The target is a DUF2508 family protein from Paenibacillus.

Target sequence: MMTIWYSKKLRNQLRKERIRSELHAEIIEGVRLAHADWLRAQRMFEEAVGKDQVDYAIFLLEAAELNYQIQLKRAKQANVHRPDYDNDGEESGGAEGAATGEVL

Starting nanobody, numbered sequentially like the target: QVQLVESGGGSVQAGGSLRLSCVASGDTLSILMLGWFRQAPGKEREGVAALIDVPGDTYYADSVKGRFTVSLDNAKNTVYLQMNSLKPEDTALYYCAASDRVSRLPLRPSSYDYWGQGTQVTVSA

Computed backbone of the complex, before any changes:
Amino acid sequence: MMTIWYSKKLRNQLRKERIRSELHAEIIEGVRLAHADWLRAQRMFEEAVGKDQVDYAIFLLEAAELNYQIQLKRAKQANVHRPDYDNDGEESGGAEGAATGEVL
Amino acid sequence: QVQLVESGGGSVQAGGSLRLSCVASGDTLSILMLGWFRQAPGKEREGVAALIDVPGDTYYADSVKGRFTVSLDNAKNTVYLQMNSLKPEDTALYYCAASDRVSRLPLRPSSYDYWGQGTQVTVSA
């Protein structure tokens, strides 16, 4: 009697933990992709020449920045913190506060 | 709707260390970016260190790289600035700042909407 009840409770808990782990991995990957797109859009803006190319690069940069913020908010709401998923992410861009790529 | 309170300032001799704390309250789940700024008398406020919460990416002014470390304790809604090897030129009023956006210029004051009142750090020769 109790053995069956314990086994069902344990299987349910392990399934919940697996689903949560898979959701967290999906959220982390979404953040990484959006961050990479944001950095690429920054480089495109820095390299743009001429009014039409600059105007296009500005729209791409703003869209990538918004999407990055969306993915970060999704991660924060899901309580996803401090993964070592970007340990060599030295960002370019000529901006103050270049990102560090150090592992913890 | 976010309040920031700094603490941990004080006087120290050159080569010493201090740890600043900034406790956030209010709508803290909206915060994506946190920064430390400083302002010496007669100078403009300048960025010292910043952190993007979720990935934990950190940013430092060149003048403090290798000496200062920014970190976040999400459970306490507290951001820290560990300041080692302090120099007289680090003397300033230090501010905590927060934003609900990310910026490619995380050390610019204009990237932040919420500010603390500041804590004084004085480094004597």

All structures and binding outcomes here are computed, and none has been checked by experiment.

The first design is T58Q+L105H, changing CDR2 and CDR3 residues that have no steady target contact. Expected binding is about the same, so the start remains the running best. Q58 grazes target T100 and H105 rests on target V103, but the pose shifts and binder D53 loses its salt bridge to target K76.

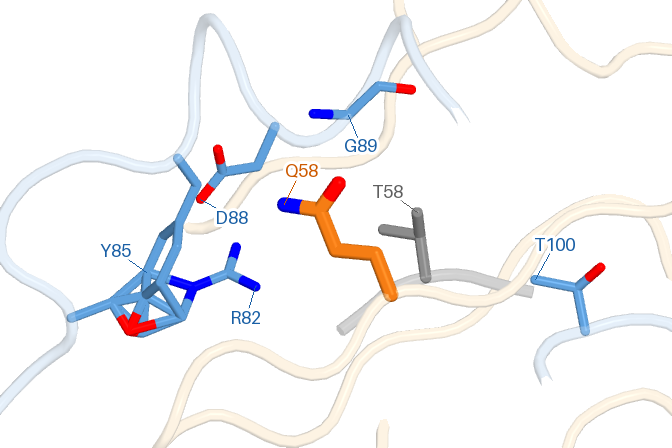
T58Q near target R82, Y85 and T100, with the old side chain gray, the new one orange and target residues blue. Each close-up shows one of several predicted models, with close polar atoms joined by dashes; a bond that most other predictions lack is treated as absent in the text.

D53I+D100I replaces that salt-bridging aspartate and one in CDR3 that brushes target K73. This is expected to be a weaker binder. It has no reliable pose, plausibly because isoleucine offers nothing polar to either lysine.

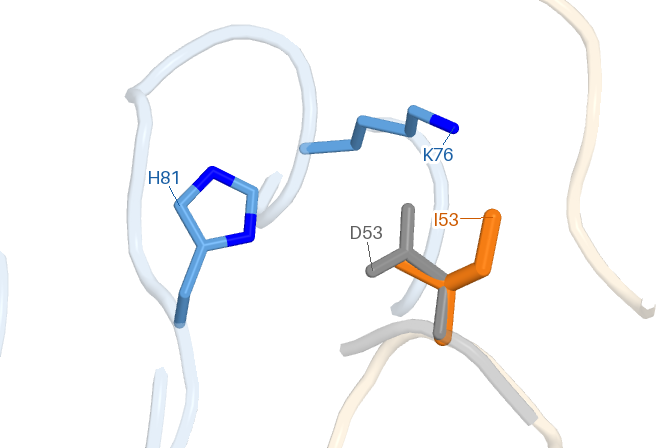
D53I laid onto the earlier pose, beside target K76 and H81.

L105H+R108N changes CDR3 residues without lasting target contacts. Predicted binding holds level, and neither replacement engages the target. The pose shifts and gives up the D53 salt bridge and binder P55's backbone hydrogen bond to target R82, apparently at little cost.

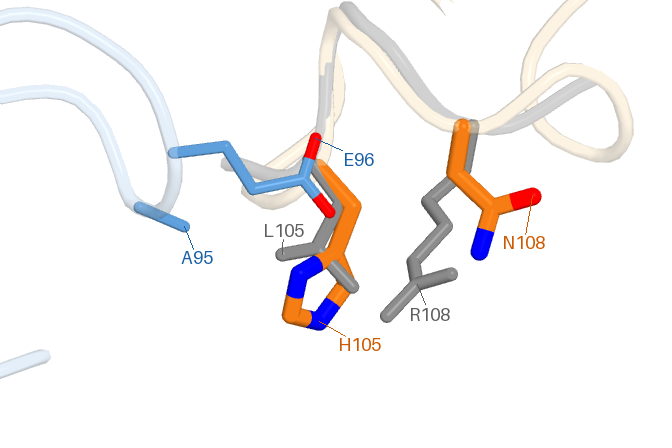
L105H+R108N near target A95 and E96.

In D53E+R104Q, the old aspartate pairs with target K76 and the arginine lies against target W38 and Q42. The design is expected to bind about as well as the running best. E53 keeps the salt bridge and Q104 still meets W38, which may explain the tolerance.

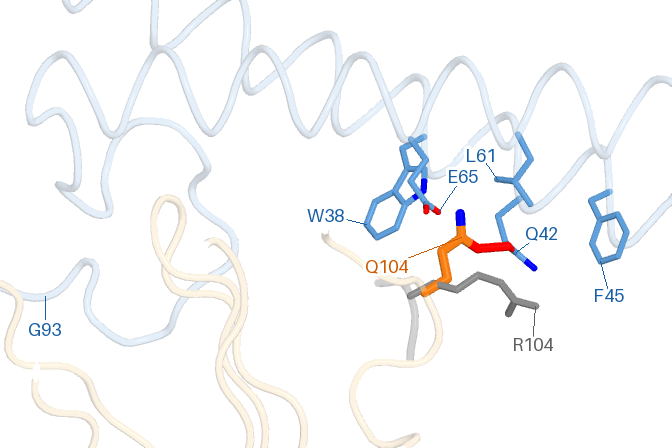
R104Q with target W38, Q42 and F45.

Next comes P55T+R101T. P55 hydrogen-bonds to target R82 through the backbone and sits against target Y85, while R101 touches target Q69. No real change in binding is expected. T55 makes only glancing contacts, but T101 retains Q69 and binder V102 gains target L72, perhaps compensating.

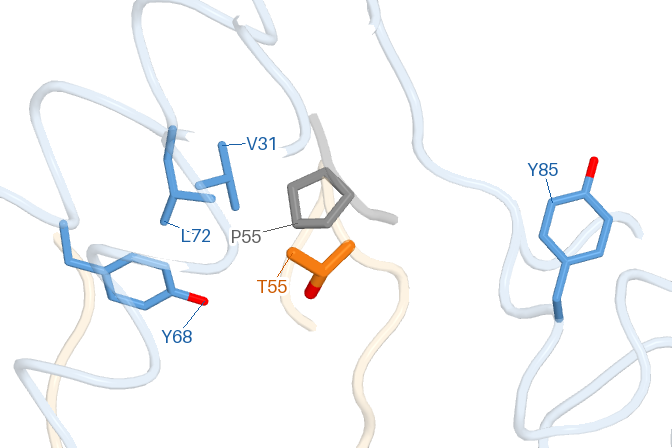
P55T among target V31, Y68, L72 and Y85.

T58E+V102A+L107G changes two residues with no steady contact, plus V102, which nestles against target W38, Y68 and Q69. A much weaker binder is expected, and no dependable pose emerges. Shrinking the valine probably strips hydrophobic contact from the aromatic rings, though the other changes may contribute.

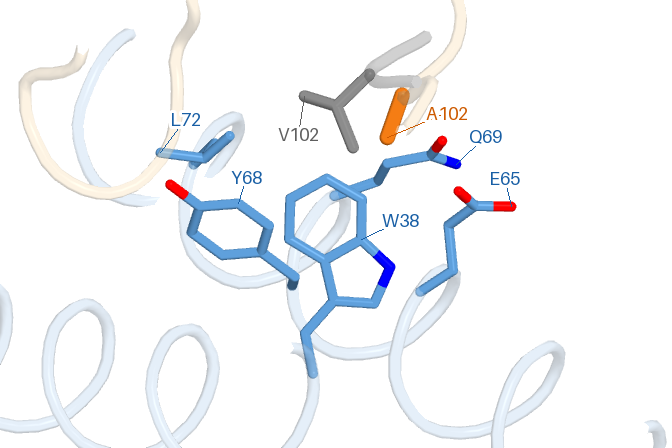
V102A laid onto the earlier pose, with target W38, Y68 and Q69.

I31K+Y59F+L107F alters CDR1's I31, whose backbone hydrogen-bonds to target K76, and two residues that make no regular contact. The expectation is a weaker binder. Its placement is uncertain, so repulsion between the new lysine and K76 is only a guess.

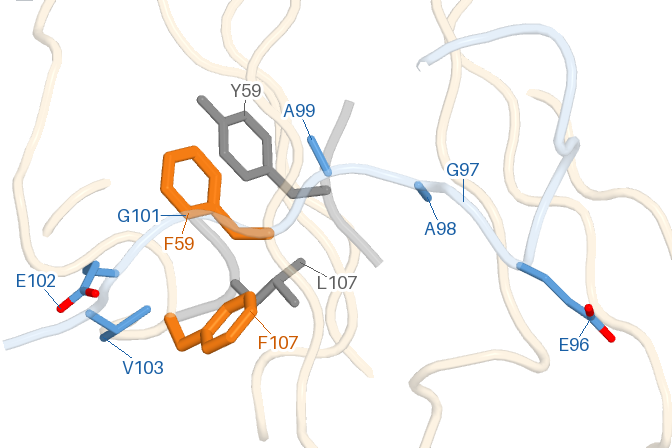
Y59F+L107F near the target stretch from E96 to V103.

With P55I+G56F+D100K, out go the proline contacting target R82 and Y85, a glycine skimming R82, and the aspartate skimming target K73. This one is expected to be a stronger binder and becomes the running best. I55 settles against target H35 and Y68, while F56 and K100 touch only lightly. A hydrophobic side chain against those rings is a plausible gain, but no change is tested alone.

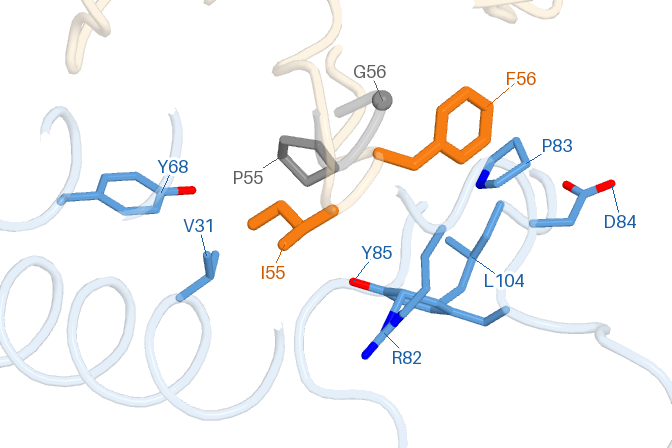
P55I+G56F with target V31, Y68, R82 and Y85.

On that background comes T28D+T58A. CDR1's T28 has a backbone hydrogen bond to target K76, and T58 now hydrogen-bonds to target T100. The result is expected to be a weaker binder. D28 disengages, A58 just brushes target A98, and the lost hydrogen bonds are a likely cause.

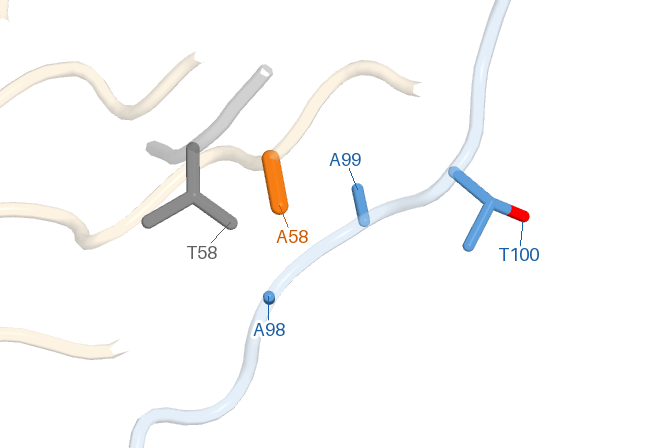
T58A beside target A98, A99 and T100.

V54M+D57L is next. V54 fits against target L72 and A75 and shares a backbone hydrogen bond with target R82, while D57 hydrogen-bonds to target H35. The prediction is a far weaker binder, with no trustworthy pose. Methionine may crowd the valine's site, and leucine's side chain cannot hydrogen-bond.

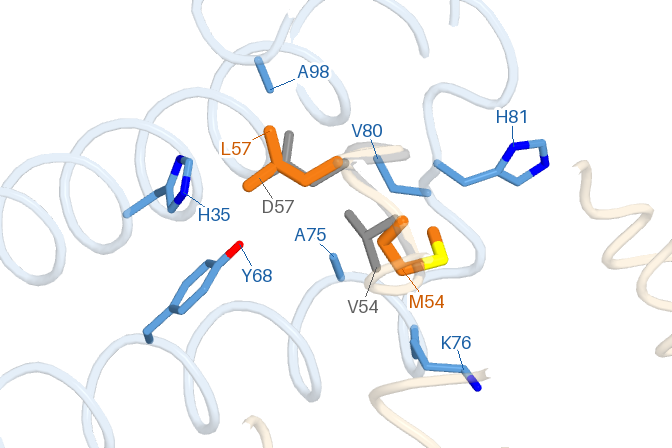
V54M+D57L laid onto the earlier pose, with target H35, A75 and K76.

V54L+F56Y changes the same valine and the phenylalanine that grazes target R82. It is expected to be a weaker binder. L54 still reaches target L72 and A75, but the backbone bond to R82 disappears and Y56 finds no steady partner. The longer leucine may push the loop out of register.

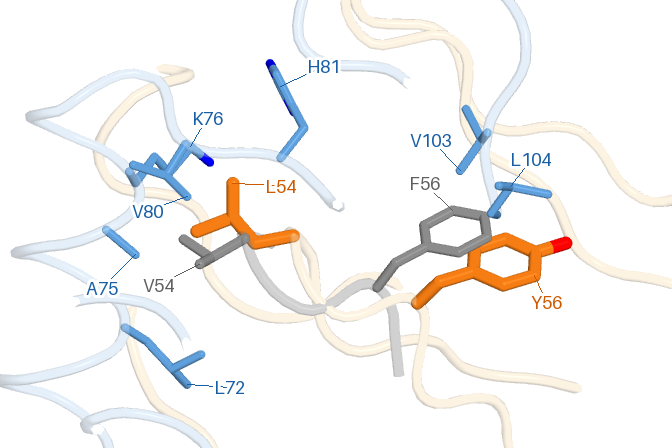
V54L+F56Y near target L72, A75 and H81.

L32F+F56P replaces that phenylalanine and the CDR1 leucine lying across target Q69, L72 and K73. Here the models point to a weaker binder, without settling on a pose. The new ring may be too bulky against the helix, or proline may distort CDR2.

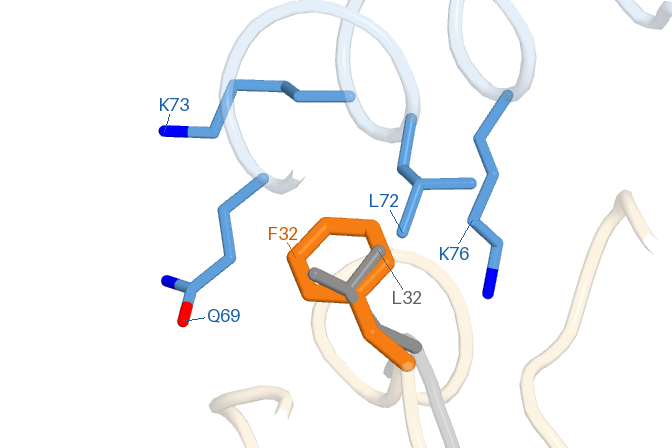
L32F against target Q69, L72, K73 and K76.

V54P+Y112W swaps the valine at target L72, A75 and R82, along with a CDR3 tyrosine lacking steady contact. A stronger binder is expected, and it takes over as the running best. P54 keeps L72 and A75, adds target K76 and makes a backbone hydrogen bond to target H81, while binder D57 gains a salt bridge to R82. W112 stays uninvolved, so the likelier cause is compact, rigid proline shaping the loop.

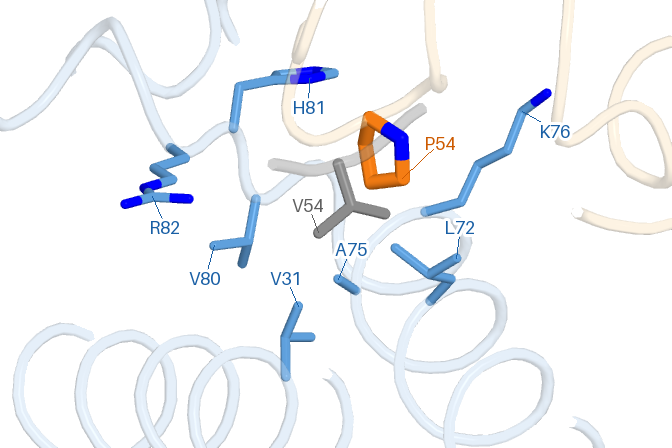
V54P with target L72, A75, K76 and H81.

D53E+P54I+F56G changes the aspartate paired with target K76, the new proline, and F56, now resting on target H81 and P83. This combination is expected to be a weaker binder. E53 preserves the salt bridge, but I54 loses target L72 and the H81 bond, and G56 merely skims target Y85. Since glutamate was tolerated earlier, losing the two rings probably matters more.

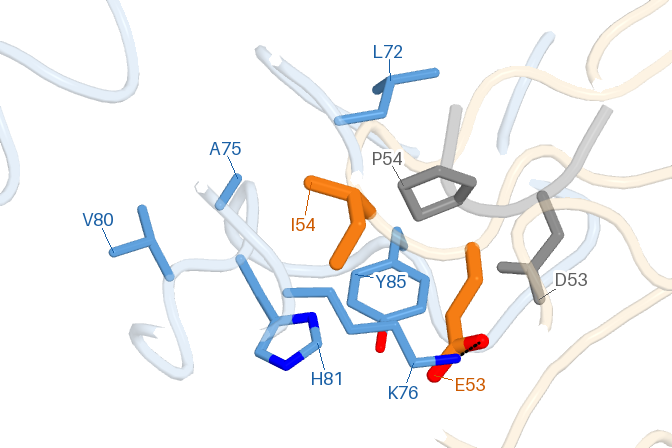
P54I+D53E with target L72, A75, K76 and H81.

T28Q+L29M+D53G involves residues that all meet target K76, through a backbone bond, a light touch and a salt bridge respectively. Expect a much weaker binder. Q28 and M29 both make backbone bonds to K76, but G53 leaves it, and binder P54 loses target L72 and its H81 bond. Glycine may loosen CDR2 as well as removing the charge.

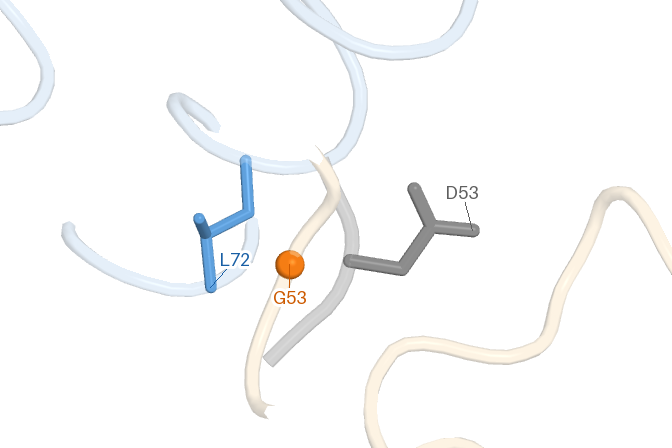
D53G near target L72, with the old binder laid onto the new pose.

In D53E+D57N+R104E, the aspartates form salt bridges to target K76 and R82, and the arginine contacts target W38 and Q42. It comes out as a weaker binder in the prediction. E53 and E104 keep their partners, while N57 makes only faint contacts. Losing the acid at 57 may hurt, as may reversing the charge at 104.

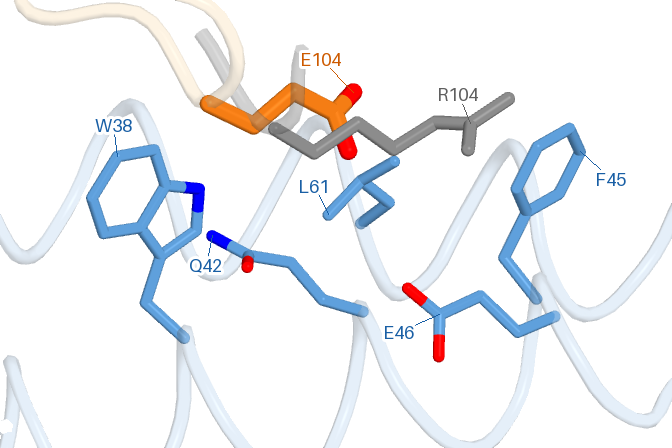
R104E with target W38, Q42 and E46.

I52T+D57E changes a CDR2 isoleucine touching target L72 and the aspartate paired with target R82. This is expected to be a much stronger binder, making it the running best. T52 keeps L72, and E57 leaves R82 to lie against target H35. In the shifted pose, binder I55 gains target Y85 and a backbone bond with R82, and F56 reaches target I28. The benefit seems to come from reseating the whole loop.

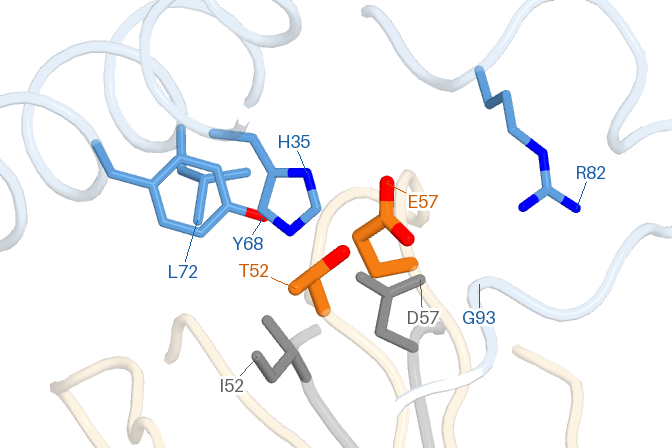
D57E+I52T with target H35, Y68, L72 and R82.

M33Y+D53T replaces a CDR1 methionine without steady contact and the aspartate bridging to target K76. Expected binding is essentially unchanged, so neither change is kept. Y33 brushes target W38, and T53 hydrogen-bonds to K76, suggesting that a neutral polar group can stand in for the acid.

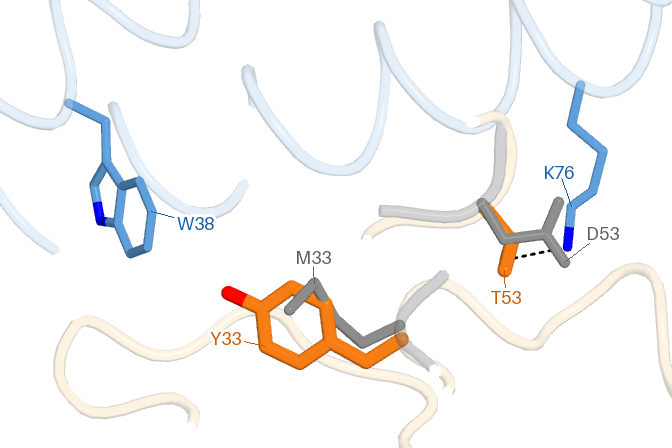
D53T+M33Y with target K76 and W38.

The overall best carries I52T+V54P+P55I+G56F+D57E+D100K+Y112W. It has a confidently modelled interface and is expected to be a much stronger binder than the start.

Final sequence: QVQLVESGGGSVQAGGSLRLSCVASGDTLSILMLGWFRQAPGKEREGVAALTDPIFETYYADSVKGRFTVSLDNAKNTVYLQMNSLKPEDTALYYCAASKRVSRLPLRPSSWDYWGQGTQVTVSA

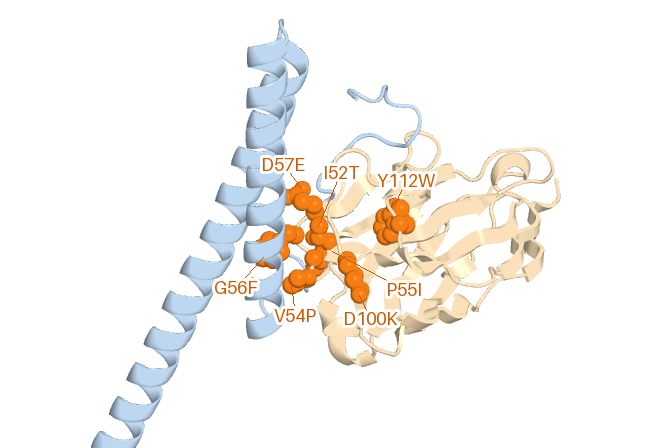
The final complex, with the target pale blue, the binder pale orange and changed side chains as orange spheres.

The predictions favor a binder that covers the target's helical surface around Y68, L72 and K76 and grips the following loop with CDR2. There they favor compact proline at binder 54, isoleucine at 55 against target H81 and Y85, and phenylalanine at 56, which ends up among target I28, V31, A75 and V80. T52 and E57 work as a pair, facing target L72 and H35.

Target K76 is best served by backbone bonds from binder 28 and 31 and an acid or hydrogen-bonding side chain at 53. Keep binder L32 against target L72, and V102 against target W38 and Y68. Binder 101 and 105 appear more forgiving.

Most changes were tested in groups, so the cautions are tentative: avoid glycine or isoleucine at binder 53, larger aliphatic residues at 54, losing the phenylalanine at 56 or the acid at 57, extra bulk at 32, and a smaller side chain at 102.